# Side-chain swaps in a nanobody against a retinoic acid-binding protein homolog

The target is cellular retinoic acid-binding protein 2-like isoform X2 from Lineus longissimus: MPVNLSGTWKPVSSENFEELGNKLGVSSIKISAAKGGEQAITQTGDNLEHVKVVTTAAVVFKKTSEYTVGVPFEDKDPADNVWKCNASWEGDSLVVNAECEKKNFKQVITRKMEGAEMVMTYELTAPDGNLKCTRRFQKKD

The binder starts as this nanobody: QVQLVESGGGLVQAGGSLRLSCAASGSISGILAMGWYRQAPGKQRELVAAISSKGIILYADSVKGRFTLSRDNAKNTVYLQMNSLKPEDTAVYYCNVRGRRSYWGQGTQVTVSS

Co-folded model of the target and the binder:
Amino acid sequence: MPVNLSGTWKPVSSENFEELGNKLGVSSIKISAAKGGEQAITQTGDNLEHVKVVTTAAVVFKKTSEYTVGVPFEDKDPADNVWKCNASWEGDSLVVNAECEKKNFKQVITRKMEGAEMVMTYELTAPDGNLKCTRRFQKKD
Amino acid sequence: QVQLVESGGGLVQAGGSLRLSCAASGSISGILAMGWYRQAPGKQRELVAAISSKGIILYADSVKGRFTLSRDNAKNTVYLQMNSLKPEDTAVYYCNVRGRRSYWGQGTQVTVSS
């Protein structure tokens, strides 16, 4: 079932975000800025299948991801790792399965609603150990 | 409307090979992706392999290194070369074409005996 996550979302809690950023090779300055970053999500199409996510963290950082559910795409993270991705609906969740072939990383990124919060999880599988990051966002009105 | 014609399924012994094909016809402008899903009895339909119009290919982990997806753009046809088949690959395989709408084939049975 498609889920509607359109809106501007501010983070209200993060667990293991620094650890995730370090594992991916993101600089500490970018990790700190991104932790406070707002996500503007725009979903369009008859089944909300076109997704655009704009993350704005500090004045100098902006990352845009744009994709269609069910259509393979490439994306880069803040450390310039290249991920091959596919998005799908799983229950009430928007799920992105991603892999970085160069580092042999796999990641499952989930967004779902829990009450008024959007809960975002990152489940990273890596050769030297796995980790899970959980972030919670409130809609900015 | 898009019409999908699937072929190439059947019965094969473990370790064998099969090649599936899916030809799309009709109002096929605006195709964003083509690929294959499969469904075993009592299980959810799962992605096997898909290719985007930009040429980005993804495979399920369970088939990597054994299956190869290819596309003939002139014929709007995708092929799934399935090598080193295992009994776990037994399922109905569905062609999928994604554009403004998602179109599904009727399915073709693949059965891998031990």

Numbering is sequential along each chain and follows no antibody scheme. The site centers on a target loop, Gly70, Val71 and Pro72, and the strands nearby. The binder's Leu32 and Ala33 in CDR1 rest on Val71, while Arg98 in CDR3 meets Gly70 and Val71. From CDR2, Ala50, Ser52, Ile56 and Leu58 gather around Pro72, the last two extending onto the strands. Framework residues Asp61 and Lys64 form salt bridges with the target's Lys106 and Glu99, respectively.

All structures and binding outcomes here are computed, not measured.

## 1. I56Y

The first swap puts tyrosine in place of the binder's Ile56, which lies against target Pro72, Phe73 and Glu74. Predicted affinity decreases sharply, and the starting design remains the running best. The mutant has no reliable pose to inspect, but an aromatic ring may simply be too bulky here.

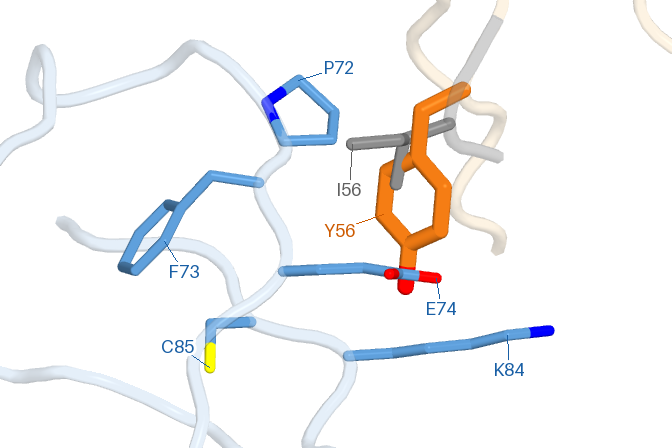
I56Y near target Pro72, Phe73 and Glu74, with the old side chain gray, the new one orange and target residues blue. The close-ups each come from a single predicted structure, whose polar contacts are dashed; the description keeps to bonds found in a majority of the models.

## 2. I56L

The same isoleucine, on target Pro72, Phe73 and Glu74, now becomes leucine. Predicted affinity increases, making this mutant the running best. Leu56 keeps those neighbors and also reaches the target's Lys84. Since the two side chains are hydrophobic isomers, the gain probably comes from how their shapes fit these surroundings.

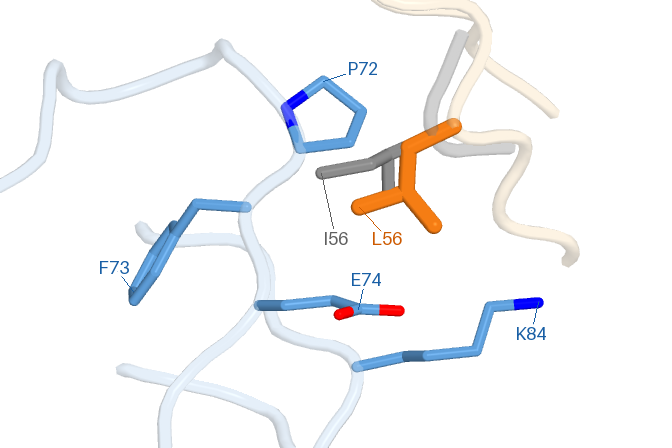
I56L with target Pro72, Phe73, Glu74 and Lys84.

## 3. R98L

In the running best, CDR3's Arg98 only grazes target Glu49, Val69 and Val71. With leucine there, predicted affinity decreases steeply, so arginine stays. No dependable complex emerges, and such light contacts hardly explain the loss. The position may need a long side chain, a positive charge, or both.

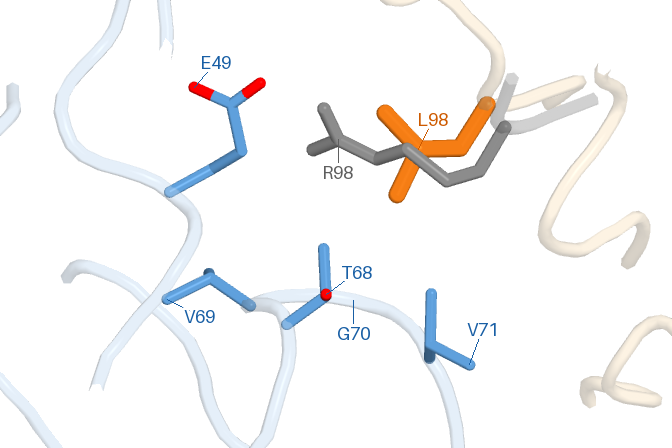
R98L with target Glu49, Val69, Gly70 and Val71.

## 4. L56D

Aspartate replaces the binder's Leu56, which sits against target Pro72, Phe73, Glu74 and Lys84. The result is a large decrease in predicted affinity, and leucine is retained. The model cannot place this mutant with confidence. A carboxylate would likely be costly to strip of water against proline and phenylalanine, and Glu74 may repel it.

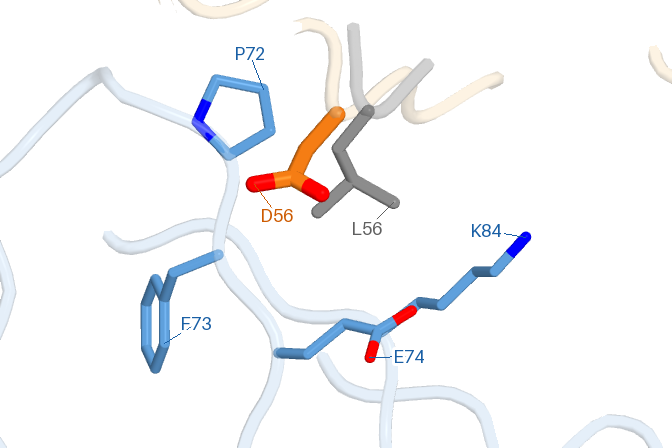
L56D beside target Pro72, Phe73, Glu74 and Lys84.

## 5. L32Y

Over in CDR1, Leu32, which leans on the target's Val71, becomes tyrosine. Predicted affinity decreases greatly, and the swap is dropped. With no trustworthy pose the reason is a guess, but a longer, rigid ring may not fit where leucine meets the loop.

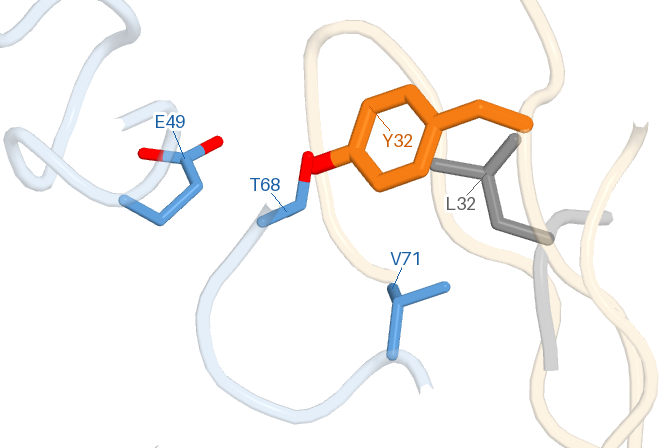
L32Y with target Glu49, Thr68 and Val71.

## 6. L58W and R98K

This mutant pairs tryptophan at binder position 58 with lysine at 98. The old Leu58 touches target Pro72, Lys84, Cys85 and Asn86, while Arg98 brushes Glu49, Val69 and Val71. Predicted affinity increases substantially, and both swaps enter the running best.

Trp58 keeps the leucine's partners and extends to target Asn97, Ala98 and Glu99, and Lys98 settles against Gly70 and Val71. Meanwhile the binder's Ser52 eases off Pro72, and its Asp61 loses packing against Lys106. The broad indole spanning two strands is an attractive explanation, though neither swap is tested alone and the credit cannot be divided.

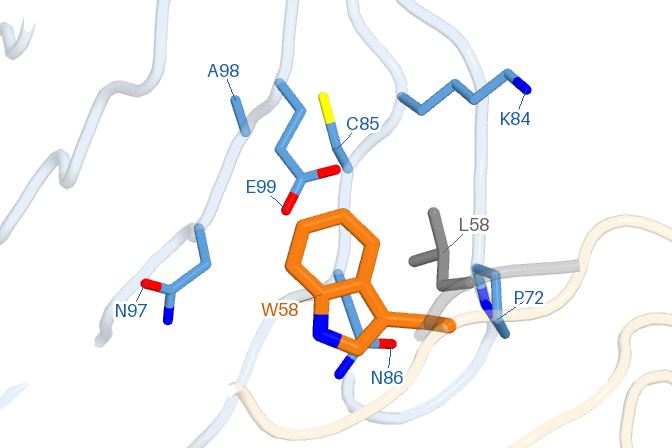
L58W with target Pro72, Lys84 to Asn86, and Asn97 to Glu99.

## 7. G99M

Gly99 in the binder's CDR3, which has no lasting contact with the target, becomes methionine. Predicted affinity is essentially unchanged, and the running best keeps glycine. Methionine finds no steady partner either, so the added hydrophobic surface probably goes unused.

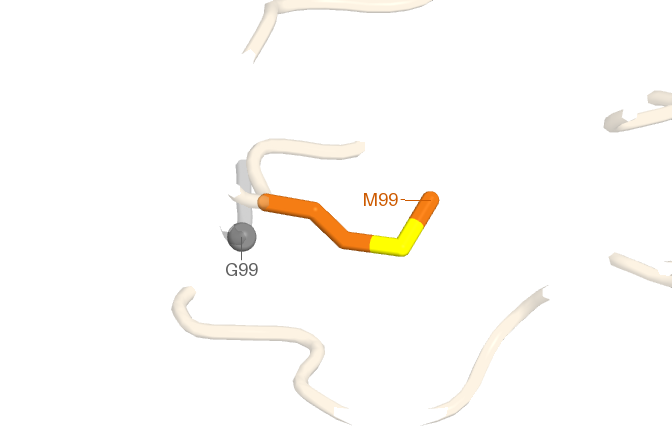
G99M, with no target residue near enough to draw.

## 8. S52I

Isoleucine takes the place of CDR2's Ser52, now only in glancing contact with target Val71 and Pro72. Predicted affinity decreases markedly, so serine stays. The mutant yields no convincing complex. A light contact need not mean spare room, and a branched hydrophobic side chain may crowd the target loop.

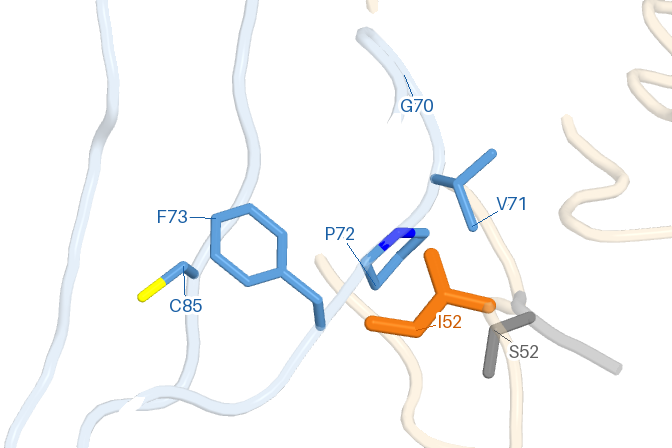
S52I laid onto the earlier design's pose, near target Val71, Pro72 and Phe73.

## 9. S52Y and W58I

Here the binder's Ser52, skimming target Val71 and Pro72, becomes tyrosine, while Trp58, spread over Pro72 and both strands, becomes isoleucine. There is a steep decrease in predicted affinity, and neither swap is kept. The pose is too uncertain to read. Crowding at 52 and lost coverage at 58 are both plausible, and this mutant cannot separate them.

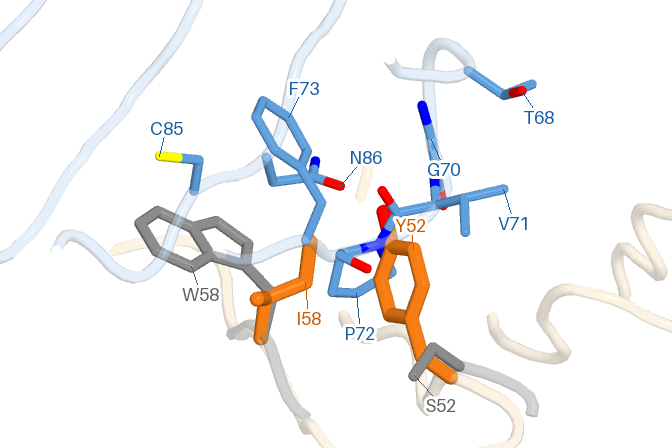
S52Y and W58I laid onto the earlier design's pose, near target Val71, Pro72, Cys85 and Asn86.

## 10. S52T and R101K

Threonine replaces the binder's Ser52, at the fringe of target Val71 and Pro72, and lysine replaces CDR3's Arg101, which has no regular partner. Predicted affinity decreases, leaving the running best as it is.

Thr52 presses on Pro72, Lys101 stays unengaged, and the binder's Trp58 loses touch with target Ala98. The extra methyl group may nudge CDR2 out of position, although this pair alone cannot establish which swap is responsible.

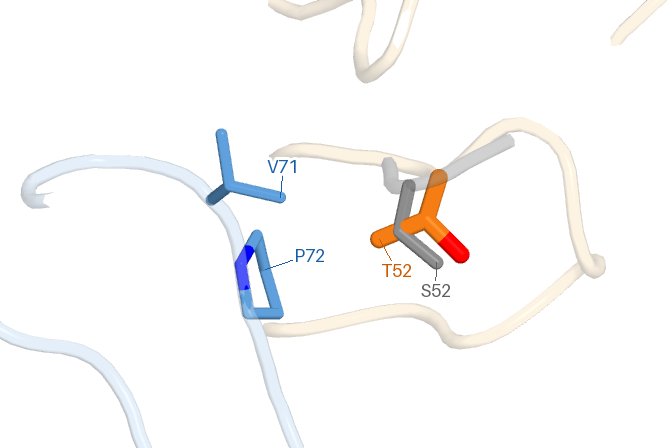
S52T with target Val71 and Pro72.

## 11. K98T

The binder's Lys98, lying along target Gly70 and Val71, is shortened to threonine. Predicted affinity decreases by a wide margin, and lysine is retained. Thr98 still meets Val71 but no longer Gly70. Taken with the leucine result, this suggests a need for the reach or charge that lysine and arginine share.

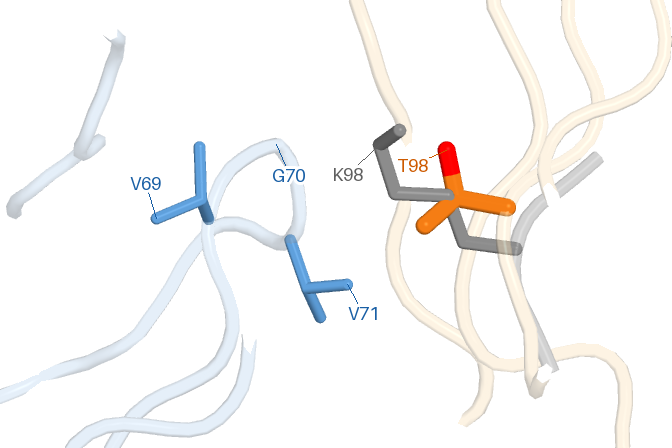
K98T with target Val69, Gly70 and Val71.

## 12. R101K

Now the binder's Arg101, without a steady target contact, becomes lysine on its own. Predicted affinity holds about level, and arginine stays. Lys101 merely grazes the target's Asp46. Because this swap is roughly neutral, S52T becomes the likelier cause of the decrease in mutant 10.

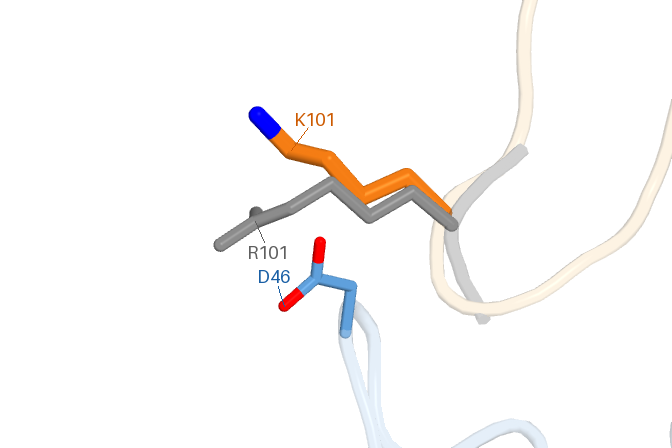
R101K with target Asp46.

## 13. L56V and W58Y

Two CDR2 residues shrink together. Leu56, now on target Pro72, Phe73 and Lys84, becomes valine, and Trp58, covering Pro72 and both strands, becomes tyrosine. Predicted affinity decreases, and the pair is set aside.

Val56 touches target Pro72, Phe73 and Glu74. Tyr58 holds Pro72, Cys85, Asn86 and Asn97 but gives up Lys84, Ala98 and Glu99. The binder's Ser52 regains Pro72, and its Lys64 is no longer near the like-charged target Lys106. The smaller ring's reduced coverage may outweigh those apparent benefits.

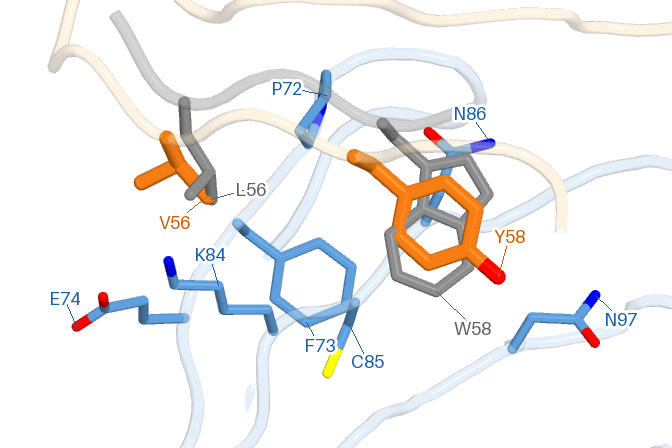
L56V and W58Y with target Pro72 to Glu74, Lys84 to Asn86, and Asn97.

## 14. L56V

With Trp58 left in place, valine alone replaces the binder's Leu56 against target Pro72, Phe73 and Lys84. Predicted affinity increases, and this becomes the running best.

Val56 keeps only Pro72 and Phe73, but contacts appear elsewhere: binder Ser52 with target Pro72, Lys98 with target Leu48, and Arg101 with target Asn47. Alongside tryptophan, a smaller residue at 56 may let the whole nanobody seat better. The comparison also points to W58Y as the liability in mutant 13.

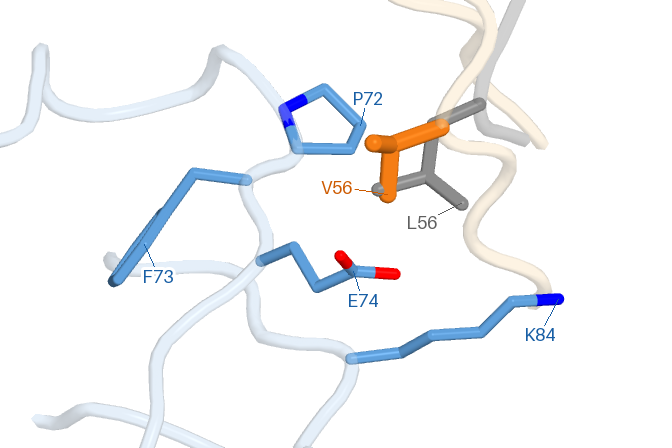
L56V with target Pro72, Phe73, Glu74 and Lys84.

## 15. W58T and S102A

The binder's Trp58, stretching from target Pro72 across to Glu99, becomes threonine, and CDR3's Ser102, just brushing target Leu48, becomes alanine. Predicted affinity decreases heavily, and both swaps are discarded.

Thr58 hydrogen bonds to target Asn86 but covers only that residue and Pro72, while Ala102 has no stable contact. The binder's Val56 gains target Glu74 and its Asp61 escapes the like charge of Glu99, but CDR3 lets go of Leu48 and Asn47. A hydrogen bond probably cannot replace the indole's broad surface, though S102A may share the blame.

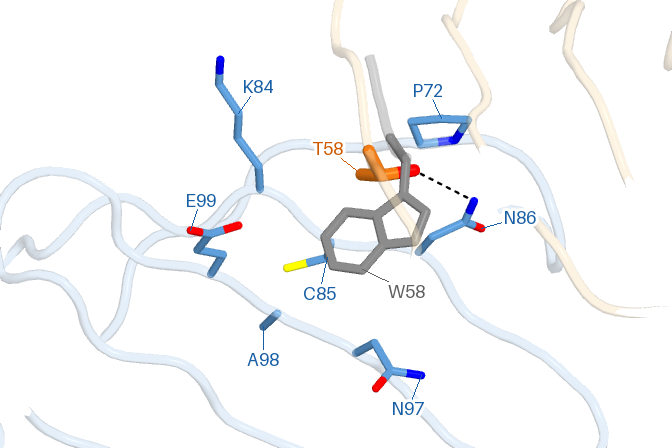
W58T with target Pro72, Lys84 to Asn86, and Asn97 to Glu99.

## 16. S102Y

Tyrosine goes in for the binder's Ser102, in faint contact with target Leu48. Predicted affinity decreases, so serine remains. Tyr102 makes a hydrogen bond to the backbone of target Val69, but the binder's Lys98 and Arg101 lose Leu48 and Asn47. Accommodating the ring seems to cost CDR3 more than the new bond returns.

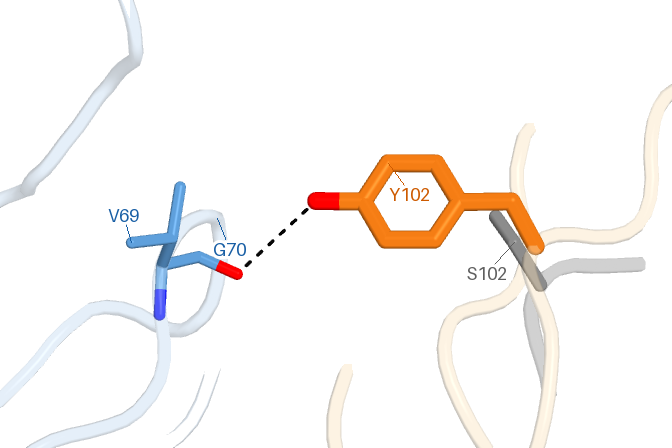
S102Y with target Val69 and Gly70.

## 17. V56T

The binder's Val56, resting on target Pro72 and Phe73, becomes threonine, trading a methyl group for a hydroxyl. A decrease in predicted affinity follows, and valine is kept. Thr56 has the same partners and nearly the same shape, so the likely penalty is a polar group against a nonpolar patch.

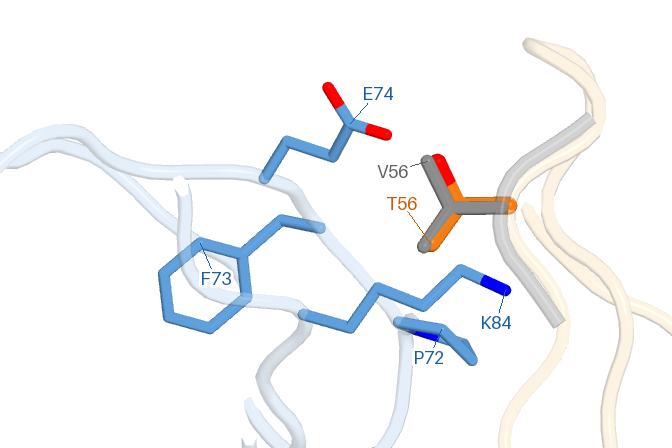
V56T with target Pro72, Phe73, Glu74 and Lys84.

## What this target wants

The best design overall is mutant 14, carrying I56V, L58W and R98K relative to the start: QVQLVESGGGLVQAGGSLRLSCAASGSISGILAMGWYRQAPGKQRELVAAISSKGVIWYADSVKGRFTLSRDNAKNTVYLQMNSLKPEDTAVYYCNVKGRRSYWGQGTQVTVSS

Its predicted affinity is far higher than the starting nanobody's, and its interface is modelled with confidence.

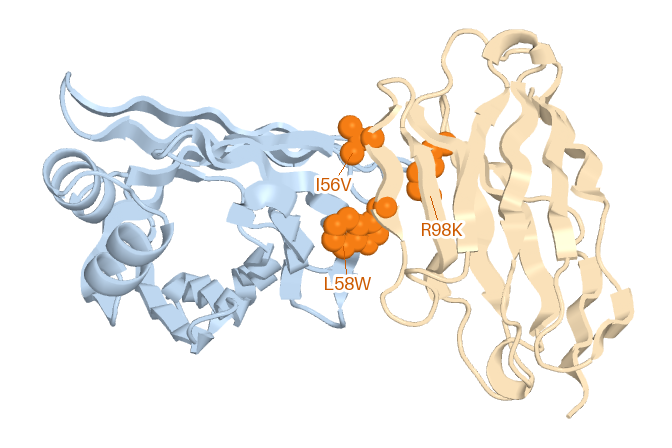
The final complex, with the target pale blue, the binder pale orange and the side chains changed from the start as orange spheres.

The predictions favor a binder that fits closely around the target's Val71 and Pro72 and covers the adjoining strands. In CDR2, that means tryptophan at 58, reaching across to target Asn97, Ala98 and Glu99, and a modest aliphatic residue at 56, where valine does best of those tried beside tryptophan. Small binder residues, Ala50 and Ser52, complete the contact with Pro72, and Leu32 and Ala33 cover Val71.

In CDR3, the predictions favor a long, positively charged side chain at 98, with lysine touching target Leu48, Gly70 and Val71. The framework salt bridges from Asp61 and Lys64 are present in the final model, but their worth is untested, and the swaps at binder positions 99 and 101 make little predicted difference.

The changes to avoid, by these predictions, are aromatic, acidic or polar residues at binder position 56, smaller residues at 58, shorter neutral ones at 98, and extra bulk at 32, 52 or 102. A new hydrogen bond appears to be a poor trade here when it costs existing packing.